Stepwise mutation of a nanobody against a bacterial transglutaminase

The target was a bacterial transglutaminase: MSVPIYLLPATFIDSDAANVGAYAYETTLGIEDDIDRIIALYRRIRDDIPYTPYLDYNDPQVFKASWALEEGIGFCISKAALLAACARALGIPARLGFADVRNHMTSARLRQFVGGDVMRWHAFAELFLKGKWVKATPAFNIGLCEKFGIKPLEFNGTEDSIFHPFTQDGQQHMDYIRERGSFSDVPLDHIMTCFRAECPQIFNSAFVQGDFAAEGAAEAKAS

The starting binder was a nanobody of 124 residues: QVQLQESGGGLVQAGGSLRLSCTTSGRTDSFVALSWFRQAPGEEREFVGAIRLKKGITYYADSVKGRFTISRDNAKNTFYLQMNSLKTEDTAVYYCAATVGASRLDDESKYFYWGQGTQVTVSS

Modelled complex:
Amino acid sequence: MSVPIYLLPATFIDSDAANVGAYAYETTLGIEDDIDRIIALYRRIRDDIPYTPYLDYNDPQVFKASWALEEGIGFCISKAALLAACARALGIPARLGFADVRNHMTSARLRQFVGGDVMRWHAFAELFLKGKWVKATPAFNIGLCEKFGIKPLEFNGTEDSIFHPFTQDGQQHMDYIRERGSFSDVPLDHIMTCFRAECPQIFNSAFVQGDFAAEGAAEAKAS
Amino acid sequence: QVQLQESGGGLVQAGGSLRLSCTTSGRTDSFVALSWFRQAPGEEREFVGAIRLKKGITYYADSVKGRFTISRDNAKNTFYLQMNSLKTEDTAVYYCAATVGASRLDDESKYFYWGQGTQVTVSS
């Protein structure tokens, strides 16, 4: 297995961007263990960078790790890319995993935006820790999860941190429909081809003014 | 090594003006925002204003809007707080701060780098 490519800066996993390196260093200052470093980064990225699906996808910058830090917002791909970029900046091999999921964290407006309840190219980071690849999903901040009435996703560095199809409360958070594989960078051309064919409203900039957290609160009341 | 150093503090009469400077050095290309905070004796530190560096967008606390202006001199790596129409309640130690990523620029816990502070005293 080639590990060196998962340590190198890339176009969207831009681990050599100055803000990414500083963020990784400052967040993990005084932490020596790589698992503990990734736990600290996971929690900070998850909760300090609010999730919104309503970005301008006509601008490829929204897929960059450094852009998510600069703007202070992100979505599943950019937040996973940021965790992977911070890991690489610390010498920890990292990559991106993608899947199509049926997402129970949804709203009428989001379904209109993506053309249904399937989120295509849902992203998570994969970190090489203690000799194995571990999945981490830093997309949904704790405040957003509260508005949707779901538990925030934790990461312990040893077990995959993904939403389960079924929970103890009987709610299915995500149904993983199609695995797209693991990538050393955001495969933007594949993603954009899929979005243009399957989710053309994602390019409608009128949606950029949406408030997904408020939609989550409204959906929780209605259910 | 990142360093921020404030200057320009002092004594000024109410209604007067003062300009604070913050000189930045080190890994300044990593910064996404710069801010001013202030702390009066016995009070918690409060947000004054900030600038997002890429787009140049400024933000101000309600208590200073219209009176204070943030600007930059890129050639000098210096960032300014112009304080006009000063009031006695503006008396505080003023701090500049820098962050490499935050959605909330008014949250002091999001700032990694801080100056030592400069005293501003507004007399009546």
């Amino acid at each position: 297995m080639s590990v060196p490519i998962y340590l190198l800066p890339a176009t969207f996993i831009d681990s050599d961007a100055a803000n990414v390196g500083a963020y990784a260093y400052e967040t993990t200052l005084g932490i020596e263990d790589d698992i503990d470093r990734i736990i600290a980064l996971y929690r900070r990225i998850r909760d300090d960078i609010p999730y919104t699906p309503y970005l301008d996808y006509n601008d490829p910058q929204v897929f960059k790790a450094s852009w998510a830090l600069e703007e202070g917002i992100g979505f599943c791909i950019s937040k996973a890319a940021l965790l992977a970029a911070c890991a690489r900046a610390l010498g920890i091999p990292a990559r991106l995993g993608f899947a199509d999921v049926r997402n129970h964290m949804t709203s009428a407006r989001l379904r209109q935006f993506v053309g249904g309840d399937v989120m295509r190219w849902h992203a998570f980071a994969e970190l090489f820790l203690k000799g194995k690849w571990v999945k981490a999903t830093p997309a949904f901040n704790i405040g957003l999860c509260e508005k949707f009435g779901i538990k925030p996703l934790e990461f312990n560095g040893t077990e995959d941190s993904i939403f389960h199809p079924f929970t103890q409360d009987g709610q299915q958070h995500m149904d993983y429909i199609r695995e797209r594989g693991s990538f050393s960078d955001v495969p933007l051309d594949h993603i954009m081809t899929c979005f243009r064919a399957e989710c053309p409203q994602i390019f409608n900039s009128a949606f950029v003014q949406g408030d997904f957290a408020a939609e989550g609160a409204a959906e929780a009341k209605a259910s | 090594q990142v360093q921020l150093q404030e200057s320009g503090g002092g004594l000024v009469q109410a209604g007067g003006s003062l300009r604070l400077s913050c000189t930045t050095s080190g890994r300044t290309d990593s910064f996404v925002a710069l801010s001013w905070f202030r702390q009066a004796p016995g009070e918690e530190r409060e947000f004054v204003g900030a600038i997002r560096l890429k787009k140049g967008i400024t933000y101000y606390a309600d208590s200073v809007k219209g009176r204070f202006t943030i600007s930059r001199d890129n050639a000098k790596n210096t960032f300014y707080l112009q304080m006009n129409s000063l009031k006695t309640e503006d008396t505080a130690v003023y701090y500049c701060a820098a962050t490499v990523g935050a959605s909330r620029l008014d949250d002091e816990s999001k700032y990694f780098y801080w100056g030592q502070g400069t005293q501003v005293t507004v007399s009546s």

The site was largely helical and rich in acidic residues, spanning target Ala18 to Thr27, Arg44 to Pro50 and Leu69 to Gly72. All three binding loops of the nanobody, CDR1, CDR2 and CDR3, touched it. Numbering is sequential along each chain and follows no antibody scheme. All structures and binding outcomes were computed, not measured.

The first step, R27F, replaced a CDR1 arginine that formed a salt bridge with target Glu26. The model predicted impaired binding. The variant could not be placed reliably, but losing the charge pair was a likely cause.

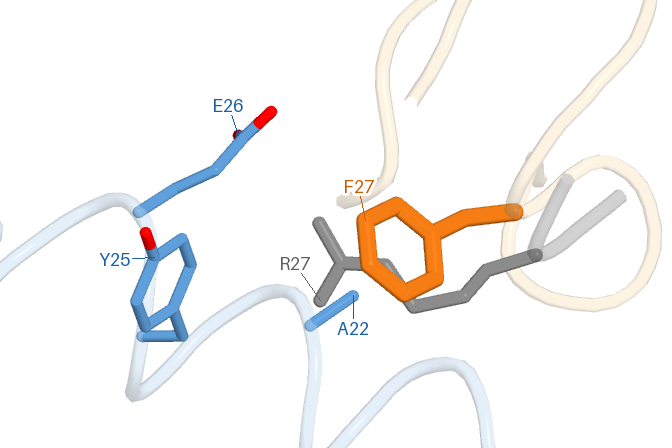
R27F is shown near target Ala22, Tyr25 and Glu26, with the old side chain gray, the new one orange and target residues blue. Dashes in these pictures mark polar contacts in a single prediction; the text follows the consensus of the predictions, so the two can differ.

Y113A shortened a CDR3 tyrosine that lay against target Glu26 and hydrogen-bonded to it. Predicted binding deteriorated sharply. No dependable pose emerged, perhaps because alanine offers neither the ring nor the hydroxyl.

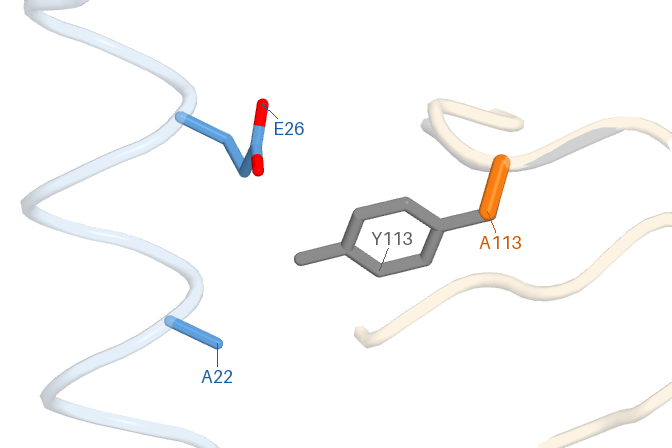
Y113A is overlaid on the earlier design's pose, beside target Ala22 and Glu26.

F112I changed the neighboring CDR3 residue, whose ring rested on target Tyr23, Glu26 and Arg44. Relative to the best design so far, still the starting one, the computed interaction was much weaker. The new contacts were uncertain, but a branched side chain probably could not replace a broad, flat ring.

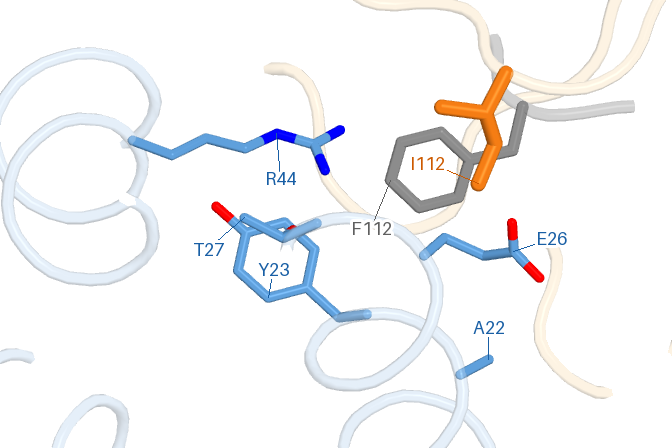
F112I is shown among target Tyr23, Glu26, Thr27 and Arg44.

V100L lengthened a CDR3 valine that touched target Ala22 and Tyr23. The prediction was for poorer binding, with no trustworthy pose. Since both residues are hydrophobic, leucine's reach or shape was the likelier problem.

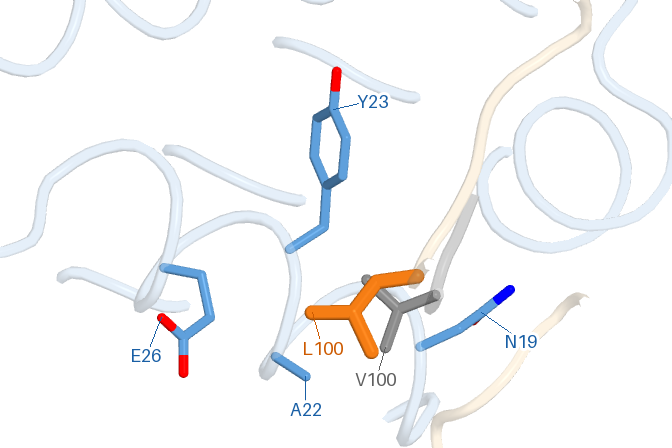
V100L appears beside target Asn19, Ala22, Tyr23 and Glu26.

K55R exchanged a CDR2 lysine that formed a salt bridge with target Glu71. Modelled binding remained comparable. Arginine made the same bridge, suggesting that either positive side chain served, and lysine was kept.

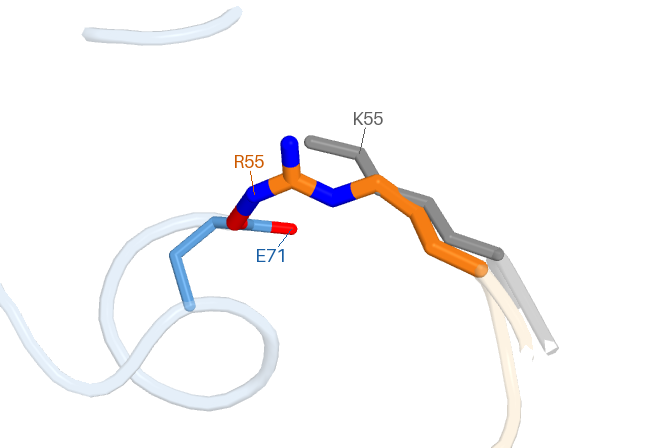
K55R is drawn with target Glu71.

S30N enlarged a CDR1 serine that sat against target Ala18. The predicted interaction became far weaker than that of the best design so far. The model gave no firm placement; the larger amide may have lacked room beside the helix.

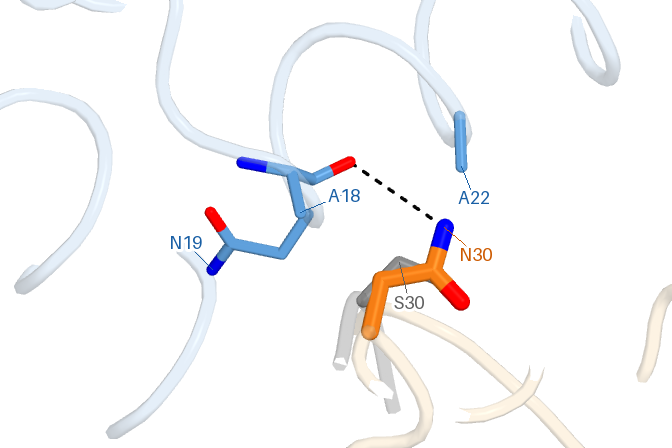
S30N is shown near target Ala18, Asn19 and Ala22.

F112W returned to the binder ring that met target Tyr23, Glu26 and Arg44. The model indicated essentially unaltered binding. Tryptophan kept those contacts and also reached target Thr27, so a larger aromatic apparently fitted without adding much. Phenylalanine stayed.

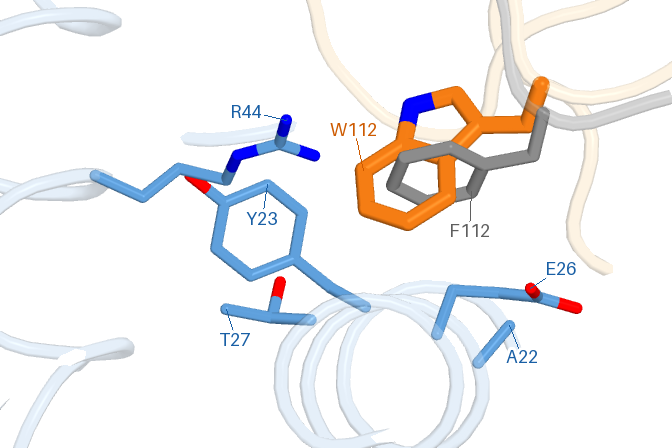
F112W appears among target Tyr23, Glu26, Thr27 and Arg44.

Y113D put an acid in place of the binder tyrosine that engaged target Glu26. Computed binding fell steeply, and the pose was unresolved. Aspartate removed the ring and would probably also be repelled by the glutamate.

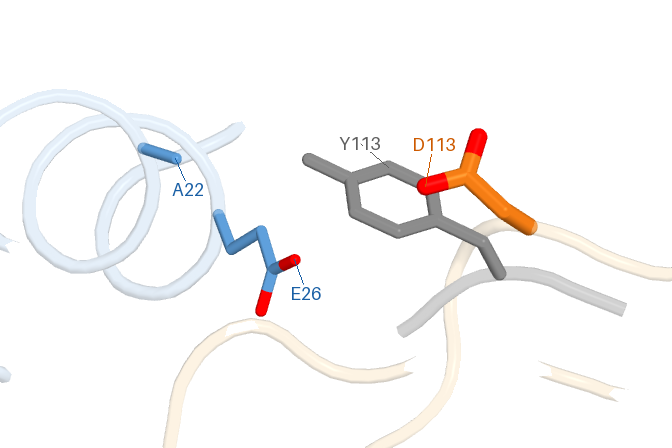
Y113D is drawn beside target Ala22 and Glu26.

Y113F removed only the hydroxyl from that tyrosine, the hydrogen-bonding partner of target Glu26. Against the best design so far, the expected interaction was weaker. No reliable pose was available, but the loss suggested that the hydrogen bond mattered, while the greater loss with alanine suggested that the ring contributed too.

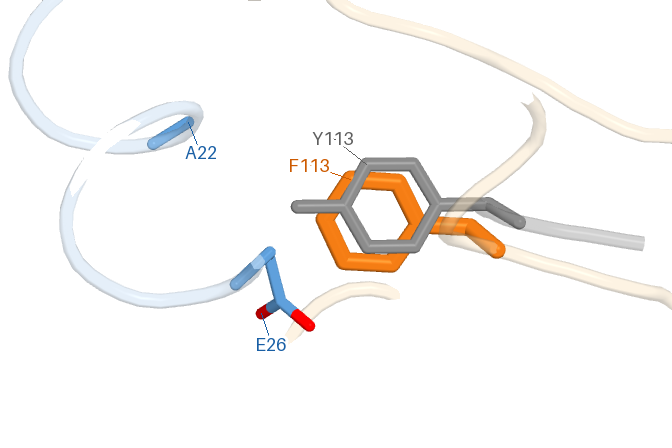
Y113F is shown with target Ala22 and Glu26.

F112H introduced a smaller, more polar ring where binder phenylalanine contacted target Tyr23, Glu26 and Arg44. The model predicted reduced binding and left the geometry uncertain. Histidine cost less than isoleucine had, consistent with a preference for flat rings, especially large hydrophobic ones.

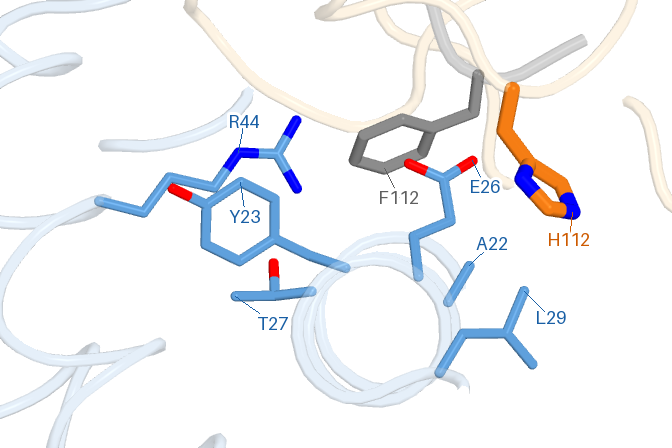
F112H appears near target Tyr23, Glu26, Thr27, Leu29 and Arg44.

V32R replaced a CDR1 valine that leaned on target Glu70. Predicted binding deteriorated greatly, with no settled pose. Although arginine can pair with glutamate, its bulk may not have fitted here. An opposite charge nearby did not guarantee a gain.

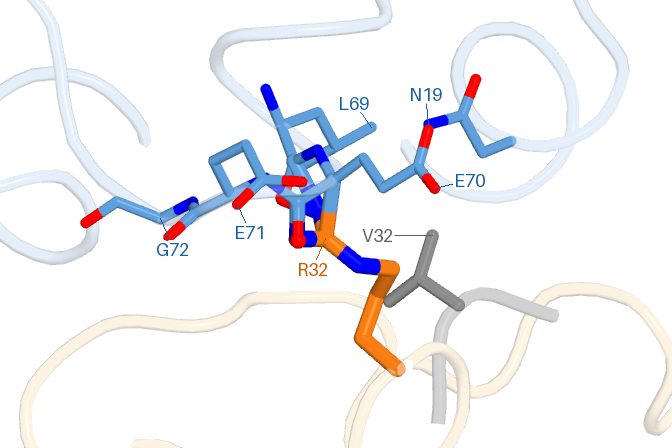
V32R is shown near target Asn19 and Leu69 through Gly72.

V100P placed proline where the binder's valine touched target Ala22 and Tyr23. The computed interaction was far stronger, and this variant became the best design so far. Proline kept both contacts and added target Asn19. Nearby, binder Ala102 gained a backbone-to-backbone hydrogen bond with target Leu69, while binder Ser103 lost contact with target Pro50. Proline is compact and restricts the backbone, so it may have held CDR3 in a favorable shape, as leucine could not.

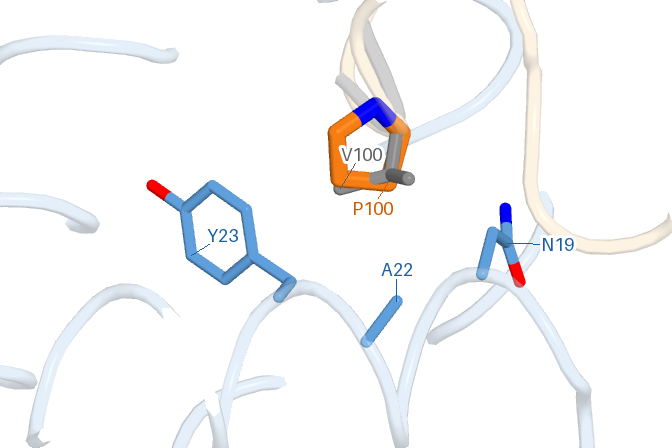
V100P is drawn with target Asn19, Ala22 and Tyr23.

Y113G, made with Pro100 in place, removed the binder side chain that lay on and hydrogen-bonded to target Glu26. The model predicted severely impaired binding and offered no dependable pose. The interface apparently still relied on the tyrosine, which was retained.

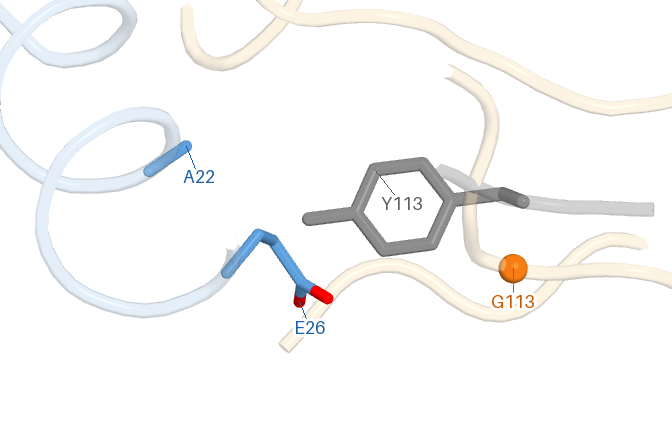
Y113G appears beside target Ala22 and Glu26.

R104F changed a CDR3 arginine that had no consistent contact with the target. Modelled binding improved, and the mutation was carried forward. Phenylalanine settled against target Asp48 and Pro50, and binder Ala102 gained a contact with target Glu71. Aromatic rings often pack well on proline, which may explain why this one found a seat that the flexible arginine had not.

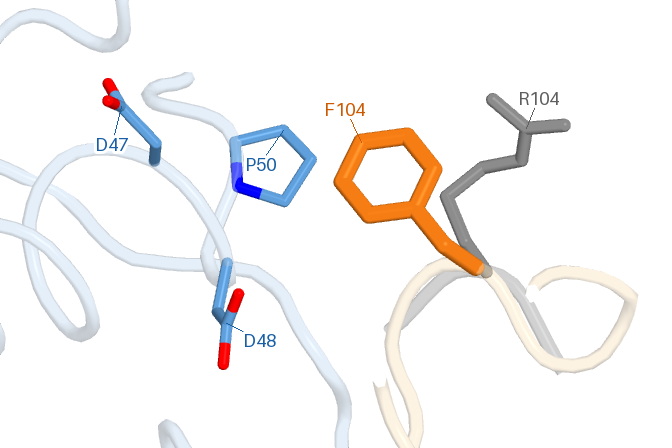
R104F is shown with target Asp47, Asp48 and Pro50.

G101F added a ring at a CDR3 glycine that only grazed target Leu69. Relative to the best design so far, the predicted interaction was stronger, and the mutation was kept. Phenylalanine contacted target Tyr23, Asp48 and Leu69, probably filling space between the three stretches of the site. Elsewhere, binder Asp29 came against target Ala18. Binder Ala102 and Lys110 stopped packing against target Glu71 and Asp48, respectively, and binder Ser109 lost a backbone hydrogen bond to target Arg44. The gains apparently outweighed these losses.

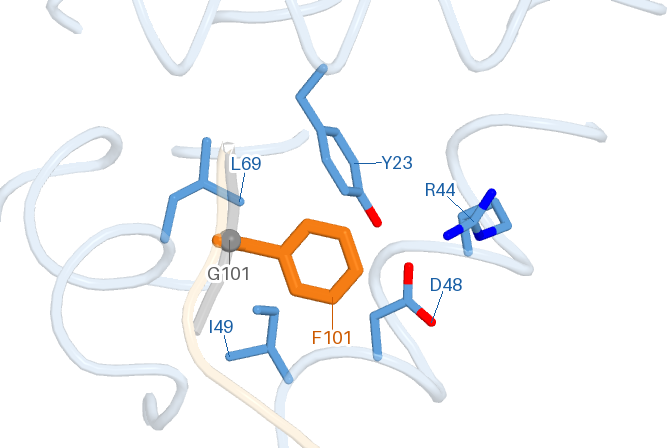
G101F appears among target Tyr23, Arg44, Asp48, Ile49 and Leu69.

The best design overall combined V100P, G101F and R104F. It had a confidently modelled interface and was predicted to bind far better than the start.

Its sequence was: QVQLQESGGGLVQAGGSLRLSCTTSGRTDSFVALSWFRQAPGEEREFVGAIRLKKGITYYADSVKGRFTISRDNAKNTFYLQMNSLKTEDTAVYYCAATPFASFLDDESKYFYWGQGTQVTVSS

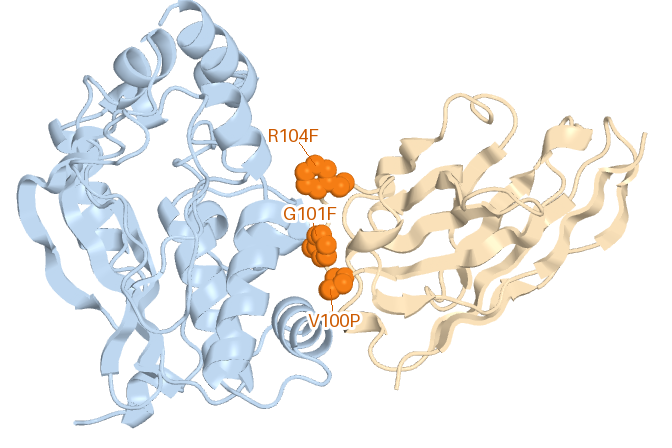
The final complex is shown with the target pale blue, the binder pale orange and the side chains from V100P, G101F and R104F as orange spheres.

For this target, the predictions favored a binder whose CDR3 supplied shape and aromatic packing: proline at 100 against the helix bearing target Ala22, phenylalanine at 101 between target Tyr23, Asp48 and Leu69, and phenylalanine at 104 on target Pro50. Binder position 112 needed a large aromatic, phenylalanine or tryptophan, and 113 needed tyrosine, apparently for both its ring and its hydroxyl.

Around that core, the predictions favored keeping binder Arg27 over phenylalanine and accepted lysine or arginine at 55, opposite target Glu71. Binder Arg52 and Lys110 also formed salt bridges in the final model, though neither was varied. The changes to avoid were the larger side chains tried at binder Ser30 and Val32, leucine at 100, isoleucine or histidine at 112, and every tested replacement of Tyr113.